The target is an alkylmercury lyase from Sinomonas; the sequence shown may be only one domain of it.

Target sequence: MRFPPTIHVLYIEDCPNWEGALRLARDAAWSAGAAEVDVLATEVSTPQQAAQLGFAGSPTILVAGRDPFPGVRSPALKCRVFQTSGGPSGLPDRGQLVQAIRTAIAA

The binder is a nanobody, numbered, like the target, sequentially along the chain shown. Starting sequence: EVQLVESGGGLVQAGGSLRLFCAASGFTVSRYWMAWLRQAPGKRREWVALIITDGDTHYADSVKDRFTISRDNAKNTVSLQMNSLKPEDTAIYFCARWDDGGPSLWGQGTQVTVSS

In silico complex, binder last:
């Protein structure tokens, strides 16, 4: 790979989980061996912007432009609930995110 | 000072109903994900119901369609309506504030006992 993959966190300010998503993304990148990856954050303010960016609720975490957590996508400016083995969560499973980043590096 | 106080627990016969209340002080409940958890004797504390900041609700499979979580922003309270109660619902019920990693603040709990 010529560049490490970009990780992009899309969020709305009123949802509480976006700062945690940034921390999770940076930790997952480090664990995946991509410690120098850029983790970018973009606030989504309109449904039009949400559609253009591929927003699926706050937070949306894109690894190399793709959301590794397929589920019910909505362009609505709403909070996202991830289903994990421990129940509902405001953040996705860390191990799945690490694996998504590793897969992107290998490509 | 941040505090959660649960109330409304008691003894009820199977098939009955009970409503729990959670009063919050020191923060605004509508700005946080709020949950009910329960702990049965000898078991780990488990998630029961969740209300998130936009008002959407989520339930554990064991209580779905029987329990309803709701929020009263004017009173700064969260409540849990429990219908069709079963003996296995016997537990201490806790109101919790949910942070990034899950519930992080809860009260002392209120006992619910469902007799057969």
């Amino acid at each position: 790979m010529r560049f490490p993959p970009t990780i992009h966190v899309l969020y709305i300010e009123d949802c509480p989980n976006w700062e945690g998503a940034l921390r999770l993304a940076r930790d997952a990148a480090w664990s995946a061996g991509a410690a120098e990856v850029d983790v970018l954050a973009t606030e989504v303010s309109t449904p039009q912007q949400a559609a253009q960016l591929g927003f699926a609720g706050s937070p949306t975490i894109l690894v190399a432009g793709r959301d590794p957590f397929p589920g019910v996508r909505s362009p609505a400016l709403k909070c996202r609930v991830f289903q994990t083995s421990g129940g509902p969560s405001g953040l996705p499973d860390r191990g799945q995110l690490v694996q998504a980043i590793r897969t992107a590096i290998a490509a | 000072e941040v505090q959660l106080v649960e109330s409304g627990g008691g003894l009820v016969q199977a098939g009955g109903s009970l409503r729990l209340f959670c009063a919050a002080s020191g923060f605004t409940v509508s700005r946080y994900w709020m949950a009910w958890l329960r702990q049965a004797p000898g078991k780990r504390r488990e998630w029961v119901a969740l209300i998130i900041t936009d008002g959407d609700t989520h339930y554990a499979d064991s209580v779905k369609d029987r329990f309803t979580i709701s929020r009263d922003n004017a009173k700064n309270t969260v409540s849990l309506q429990m219908n069709s109660l079963k003996p296995e619902d016997t537990a201490i019920y806790f109101c919790a504030r949910w942070d990034d990693g899950g519930p992080s603040l809860w009260g002392q709990g209120t006992q619910v006992t469902v007799s057969s």

The structures were modelled, and whether each substitution strengthened, weakened or preserved binding was likewise judged by computation, not by experiment.

## Step 1: W33→F and D54→N

If W33→F and D54→N were applied together to the starting binder, binding was predicted to go down. W33, in CDR1, had lain against P16, V81, S89 and G90 of the target, while D54, in CDR2, only brushed K78 and C79. The model could not place either new side chain reliably. Phenylalanine is aromatic but smaller than tryptophan, so it may have covered less of that surface; the pair leaves each share unknown. Neither substitution was kept, and the starting design remained the incumbent.

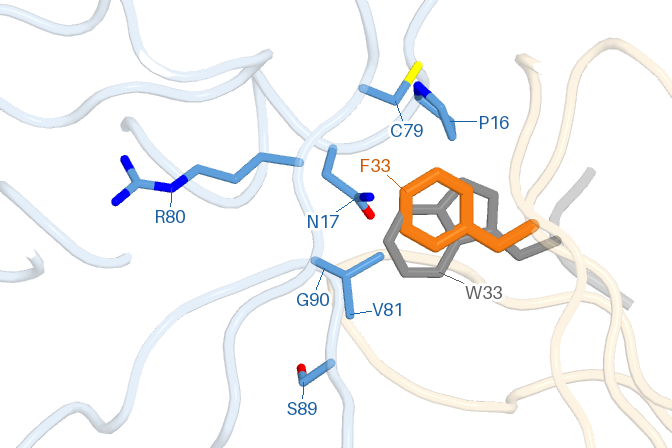
Close-up of W33→F, with the old side chain in gray, the new one in orange and target residues, including P16, V81, S89 and G90, in blue. Here and below, any dashes link polar atoms that lie close in one sampled model; the text counts only contacts that most of the models share.

## Step 2: H58→Y and G101→T

H58→Y and G101→T together yielded a binder that, compared to the incumbent, was predicted to grip the target more firmly. In CDR2, Y58 kept the contact with the target's V81 that H58 had made. In CDR3, G101 had no steady partner, whereas T101 rested against L91, and the neighbouring D100 gained a backbone-to-backbone hydrogen bond with G90. Threonine has a side chain to offer where glycine has none, which may have helped, though the two substitutions were not separated. Both were carried forward.

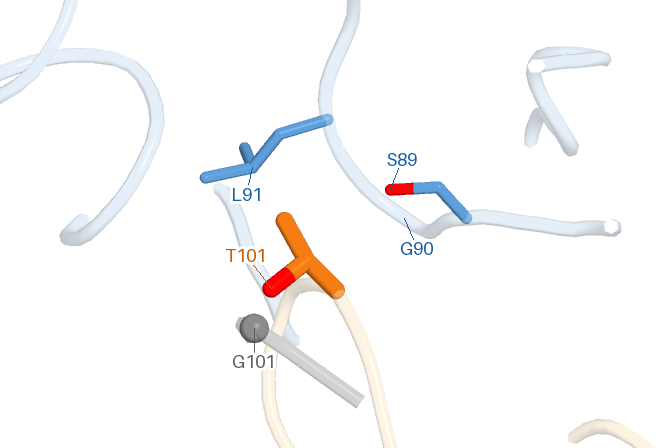
Close-up of G101→T beside target residues S89, G90 and L91.

## Step 3: I52→V

The grip of the I52→V variant on the target was predicted to tighten, and by a large margin. I52, in CDR2, had touched the target's V81; V52 sat against C79 instead. Nearby, D54 now lay along K78. Valine is slightly smaller than isoleucine, and that small reduction may have let CDR2 settle better against this loop. As the only substitution in the step, I52→V accounts for the predicted gain. It was carried forward.

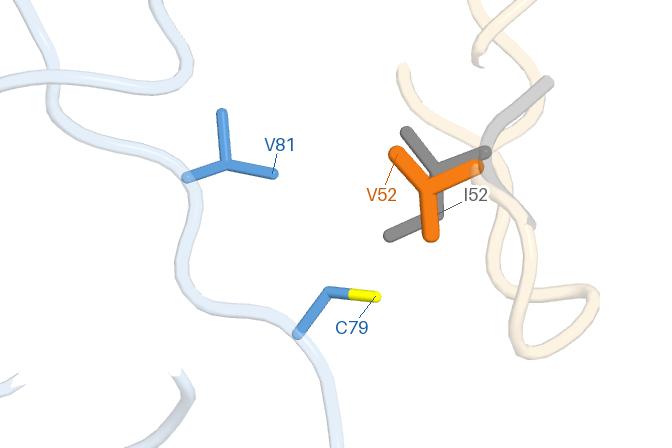
Close-up of I52→V beside target residues C79 and V81.

## Step 4: D56→L and T101→R

The variant with D56→L and T101→R showed greatly reduced predicted binding to the target. D56, in CDR2, had formed a salt bridge with the target's K78, and T101, in CDR3, had rested on L91. Neither replacement could be placed with confidence. Leucine carries no charge, so it could not have kept the pairing with K78, a likely part of the loss. How much came from the arginine was not clear from this pair. The incumbent stayed as it was.

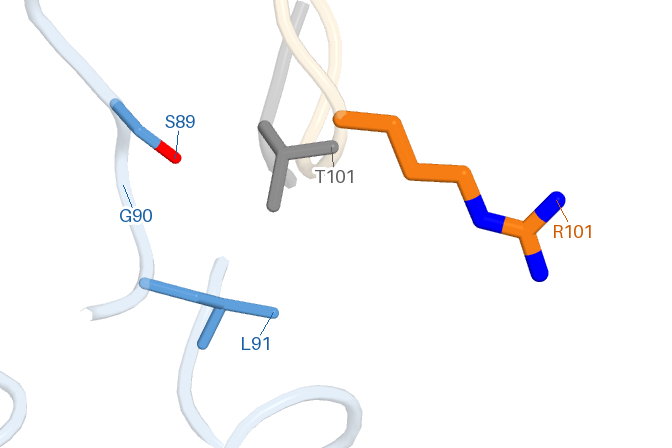
Close-up of T101→R beside target residues S89, G90 and L91.

## Step 5: R31→N and T53→L

If R31→N and T53→L were applied to the binder, binding was predicted to go down sharply. R31, in CDR1, had only grazed the target's P16. T53, in CDR2, did more: its side chain hydrogen-bonded to the backbone of D14, and it also lay against P16. The new side chains had no dependable position in the model. Leucine cannot form a side-chain hydrogen bond, so losing the one to D14 is a plausible cause, though the pair was not split. Neither substitution was kept.

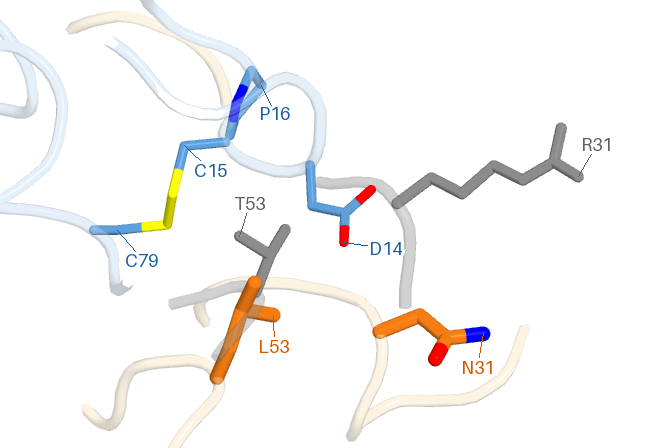
Close-up of T53→L and R31→N beside target residues D14, C15, P16 and C79.

## Step 6: W33→L and V52→L

W33→L and V52→L together yielded a binder that, compared to the incumbent, was predicted to grip the target far less firmly. In the incumbent, W33 spanned P16, C79, V81, S89 and G90, and V52 sat on C79. The modelled position of both leucines was too uncertain to read contacts from. Leucine is greasy but lacks tryptophan's broad aromatic surface, and it is larger than valine; either difference could have hurt. The incumbent kept W33 and V52.

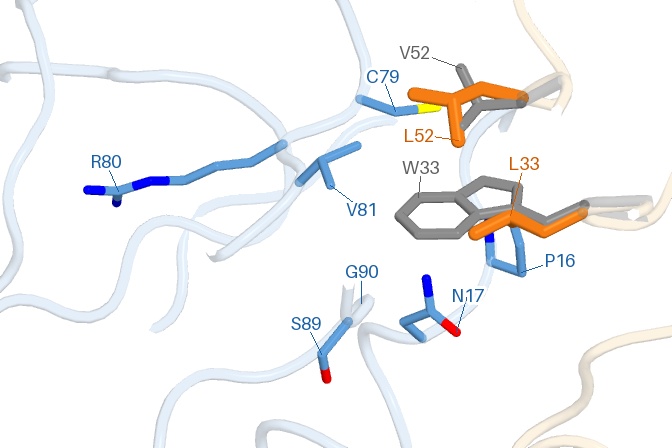
Close-up of W33→L and V52→L, the variant laid onto the earlier design's pose, with target residues P16, C79, V81, S89 and G90 among those drawn.

## Step 7: T101→R

The grip of the T101→R variant on the target was predicted to loosen. T101 had rested on L91; R101 instead came close to the target's R23. Both arginines are positively charged, so repulsion probably contributed. This was one of the two substitutions in step 4, now tested alone. The predicted drop was plain but smaller than the pair's, which hints that D56→L had added harm of its own. T101 stayed in the incumbent.

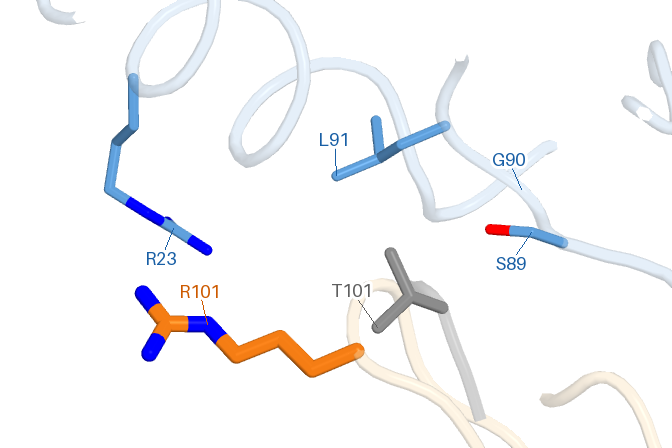
Close-up of T101→R beside target residues R23, S89, G90 and L91.

## Step 8: D54→E and W98→V

The variant with D54→E and W98→V showed greatly reduced predicted binding to the target. D54, in CDR2, lay against K78 and C79, and its side chain hydrogen-bonded to the backbone of C79. W98, in CDR3, rested on P88. Neither new side chain had a trustworthy placement. Glutamate keeps the negative charge but is longer, and valine gives up a large aromatic surface. Either could have cost binding, and this pair could not say which did. Neither was carried forward.

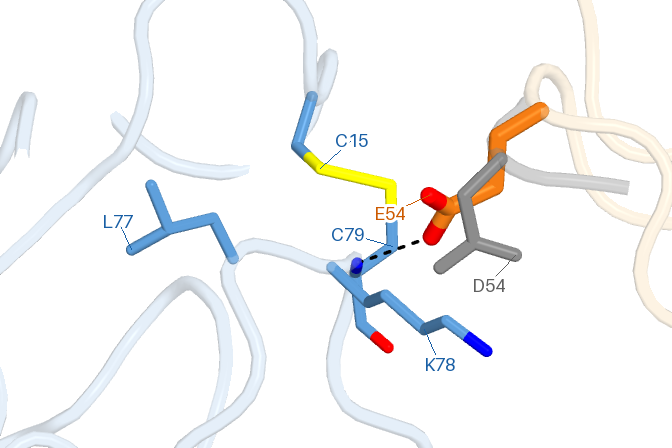
Close-up of D54→E beside target residues C15, L77, K78 and C79.

## Step 9: D100→N

If D100→N was applied to the binder, binding was predicted to stay flat. D100, in CDR3, had made a salt bridge with the target's R23, a backbone hydrogen bond to N17, a backbone-to-backbone hydrogen bond with G90 and a contact with L91. N100 kept all of these except the salt bridge, since asparagine is uncharged. The contacts that survived may be what matters most here, with the charge pairing adding little. As there was no predicted gain, D100 stayed in the incumbent.

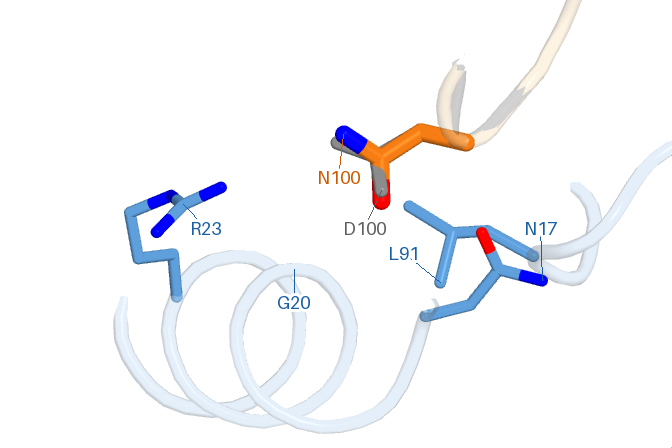
Close-up of D100→N beside target residues N17, G20, R23 and L91.

## Step 10: D54→P and T101→K

D54→P and T101→K together yielded a binder that, compared to the incumbent, was predicted to grip the target far less firmly. D54 had supplied contacts with K78 and C79 and a side-chain hydrogen bond to the backbone of C79; T101 had touched L91. The model settled on no reliable position for either replacement. Proline has no polar side chain to restore that hydrogen bond, and lysine brings a positive charge to a position where arginine had already looked unfavorable. The shares remain unresolved, and the incumbent was unchanged.

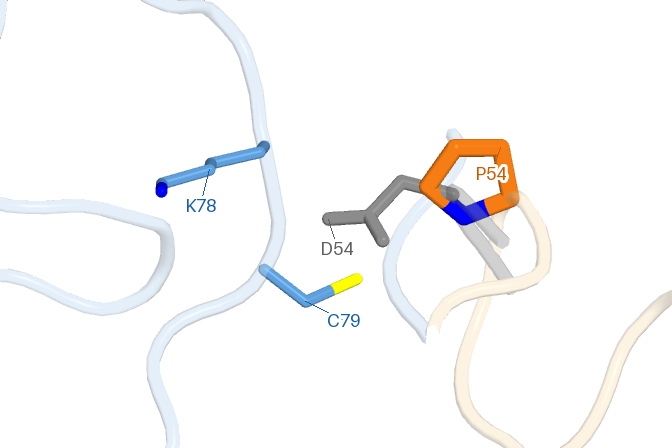
Close-up of D54→P beside target residues K78 and C79.

## Step 11: D56→W and T101→H

The grip of the variant with D56→W and T101→H on the target was predicted to loosen greatly. The incumbent's D56 paired with the target's K78 through a salt bridge, and T101 sat on L91. Where the new side chains would go was left uncertain. Tryptophan is bulky and uncharged, so it could not replace the charge pairing, which probably explains part of the loss. The effect of histidine could not be separated. D56 and T101 were both retained.

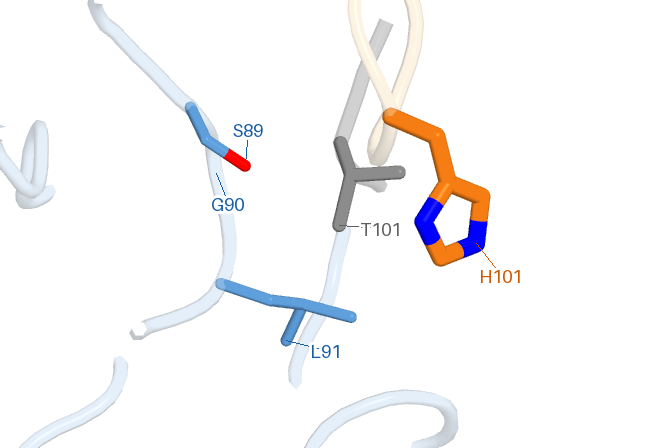
Close-up of T101→H beside target residues S89, G90 and L91.

## Step 12: D54→E

The D54→E variant showed greatly reduced predicted binding to the target. This was half of step 8, now on its own, so the glutamate was enough to cause a large predicted loss without any change at W98. D54 had touched K78 and C79 and hydrogen-bonded through its side chain to the backbone of C79; E54 had no confident placement. Since the charge is the same, the extra length of glutamate is the likely problem. D54 stayed.

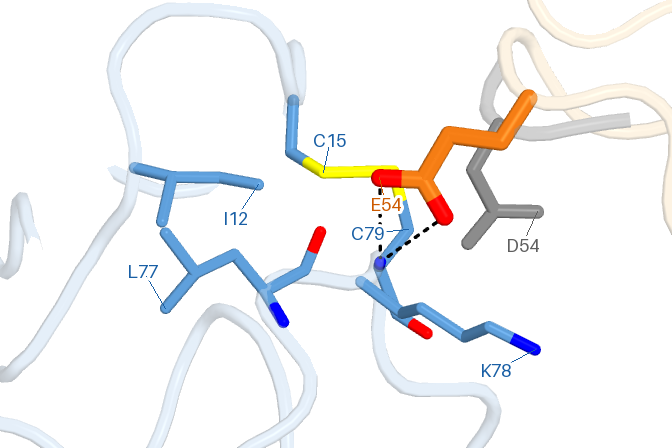
Close-up of D54→E beside target residues I12, C15, L77, K78 and C79.

## Step 13: D56→V and Y58→W

If D56→V and Y58→W were applied to the binder, binding was predicted to go down sharply. D56 held its salt bridge with K78, and Y58, also in CDR2, lay against V81. Neither valine nor tryptophan settled into a position the model could support. Valine, like the leucine and tryptophan tried earlier at 56, has no charge to offer K78, so the lost pairing is again a reasonable suspect. The part played by Y58→W is unknown. The incumbent kept both residues.

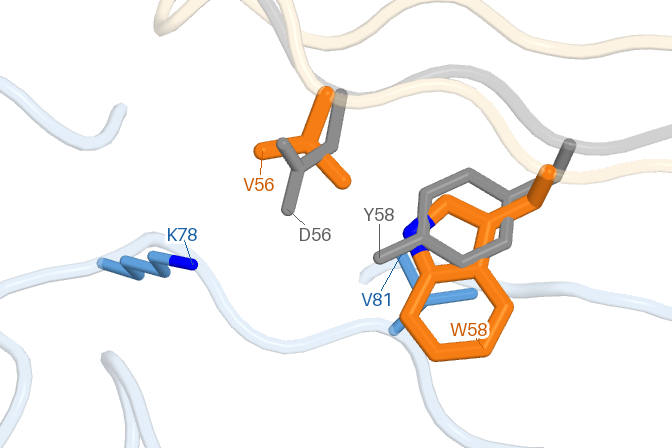
Close-up of Y58→W and D56→V beside target residues K78 and V81.

## Step 14: W33→P and L50→V

W33→P and L50→V together yielded a binder that, compared to the incumbent, was predicted to grip the target far less firmly. W33 covered P16, C79, V81, S89 and G90, while L50, in CDR2, rested on P88. The variant's contacts could not be read with any confidence. Proline is small and not aromatic, so it could hardly cover the area tryptophan had; valine is also smaller than leucine. No single culprit can be named, and neither substitution was kept.

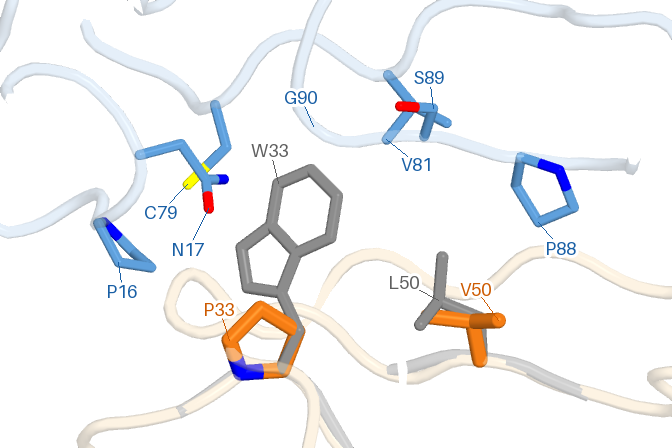
Close-up of W33→P and L50→V, the variant laid onto the earlier design's pose, with target residues P16, C79, V81, P88, S89 and G90 among those drawn.

## Step 15: W33→H and W98→L

The grip of the variant with W33→H and W98→L on the target was predicted to loosen greatly. Two tryptophans were lost at once: W33, with its wide contact from P16 to G90, and W98, which sat on P88. The replacements had no well-supported position. Histidine is aromatic but smaller and more polar, and leucine is not aromatic, so both probably made poorer partners for these mostly nonpolar surfaces. The incumbent kept both tryptophans.

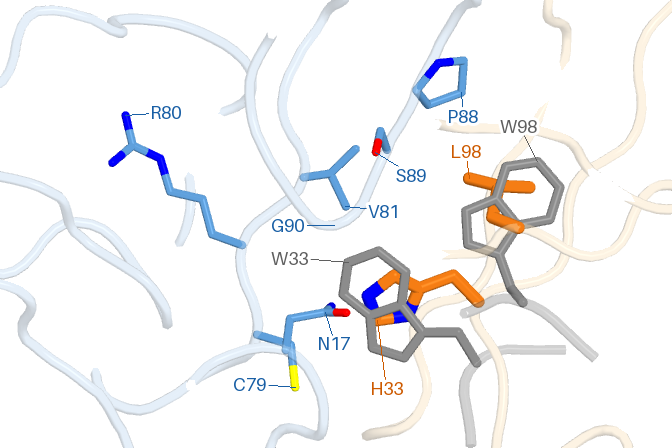
Close-up of W33→H and W98→L, with target residues C79, V81, P88, S89 and G90 among those drawn.

## Step 16: D99→E and D100→N

The variant with D99→E and D100→N showed improved predicted binding to the target. E99, in CDR3, grazed N17 just as D99 had. N100 again gave up the salt bridge with R23 while keeping its backbone hydrogen bonds to N17 and G90 and its contact with L91. Because D100→N alone had been predicted neutral, the gain points to D99→E, or to the two acting together. The contacts do not show why. Both substitutions were carried forward.

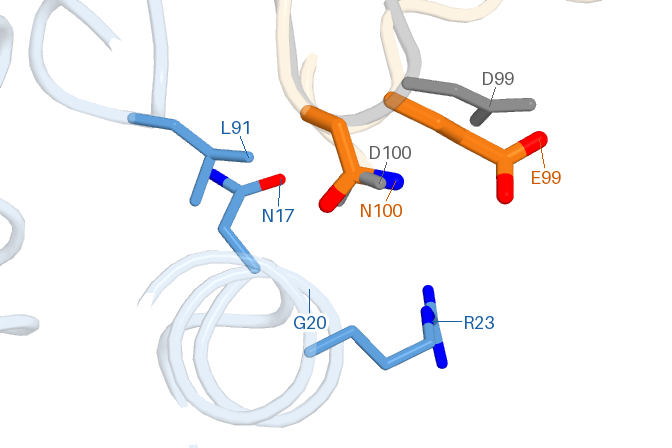
Close-up of D100→N and D99→E beside target residues N17, G20, R23 and L91.

## Step 17: T53→Y and T101→L

If T53→Y and T101→L were applied to the binder, binding was predicted to go down sharply. T53 had contributed its side-chain hydrogen bond to the backbone of D14 and its contact with P16, and T101 had touched L91. Neither new side chain could be located reliably. Tyrosine has a hydroxyl group, as threonine does, but is far larger, so crowding near D14 and P16 is a possible cause. The effect of T101→L was not isolated. Both threonines remained.

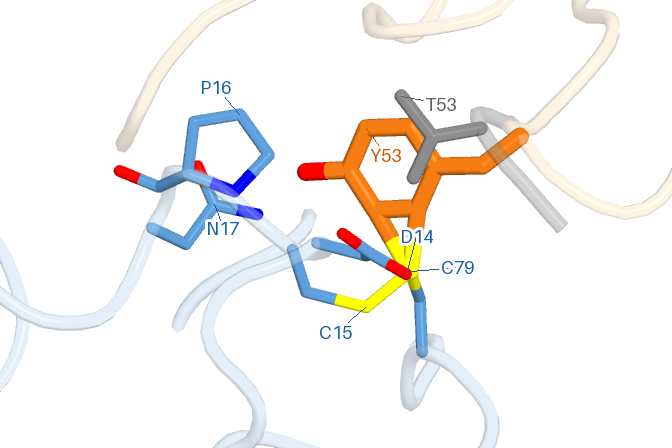
Close-up of T53→Y beside target residues D14, C15, P16, N17 and C79.

## Step 18: R31→L and N100→Y

R31→L and N100→Y together yielded a binder that, compared to the incumbent, was predicted to grip the target far less firmly. R31 made only slight contact with P16. N100 was more engaged, with backbone hydrogen bonds to N17 and G90 and a contact with L91. The model gave no dependable arrangement for the replacements. Tyrosine is much bulkier than asparagine and may have disturbed that close fit, though R31→L could also have contributed. The incumbent was unchanged.

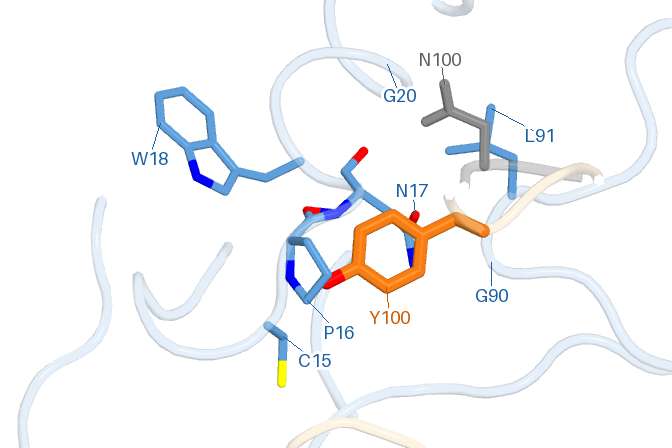
Close-up of N100→Y, the variant laid onto the earlier design's pose, with target residues P16, N17, G20, G90 and L91 among those drawn.

## Step 19: L50→F and Y58→M

The grip of the variant with L50→F and Y58→M on the target was predicted to loosen greatly. Here the new contacts were visible: F50 still rested on P88, and M58 touched both V81 and P88. However, W98 lost its own contact with P88. Phenylalanine is bulkier than leucine, so the newcomers may have displaced the tryptophan, a poor exchange if so. The two substitutions were not tested apart, and neither was kept.

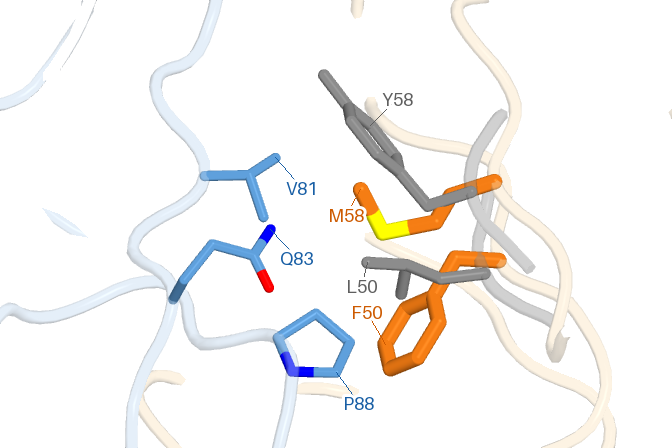
Close-up of Y58→M and L50→F beside target residues V81, Q83 and P88.

## The best design

The best design was the one reached in step 16, carrying H58→Y, G101→T, I52→V, D99→E and D100→N. It was predicted to bind far better than the starting design, with a confidently modelled interface.

Final sequence: EVQLVESGGGLVQAGGSLRLFCAASGFTVSRYWMAWLRQAPGKRREWVALIVTDGDTYYADSVKDRFTISRDNAKNTVSLQMNSLKPEDTAIYFCARWENTGPSLWGQGTQVTVSS

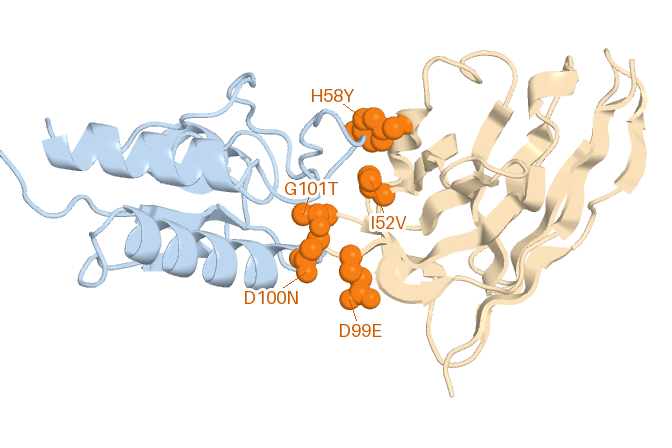
The whole final complex, with the target in pale blue, the binder in pale orange and the side chains that differ from the start shown as orange spheres.

## What this target wants from a binder

The predictions favor a broad aromatic side chain at position 33, over P16, C79, V81, S89 and G90. Phenylalanine, leucine, proline and histidine all accompanied losses there, though never alone. Around P88, they favor keeping L50 and W98 together with the framework's W47, again on evidence from paired substitutions.

CDR2 carries the polar part. Position 54 wants aspartate specifically: glutamate alone was predicted to be very costly, despite having the same charge. Position 56 probably wants a negative charge facing K78, since every uncharged replacement came with a large predicted loss. Position 53 seems to want a small side chain that can hydrogen-bond to the backbone of D14. Valine is favored at 52, and tyrosine served well at 58 against V81.

In CDR3, threonine suits position 101, beside L91. Arginine there is best avoided, as it comes close to R23, and lysine, histidine and leucine fared badly in pairs. At position 100, the backbone hydrogen bonds to N17 and G90 appear to matter more than a charge facing R23; asparagine was tolerated, while tyrosine came with a loss. Glutamate at 99 is worth keeping beside N100, although its benefit remains unexplained.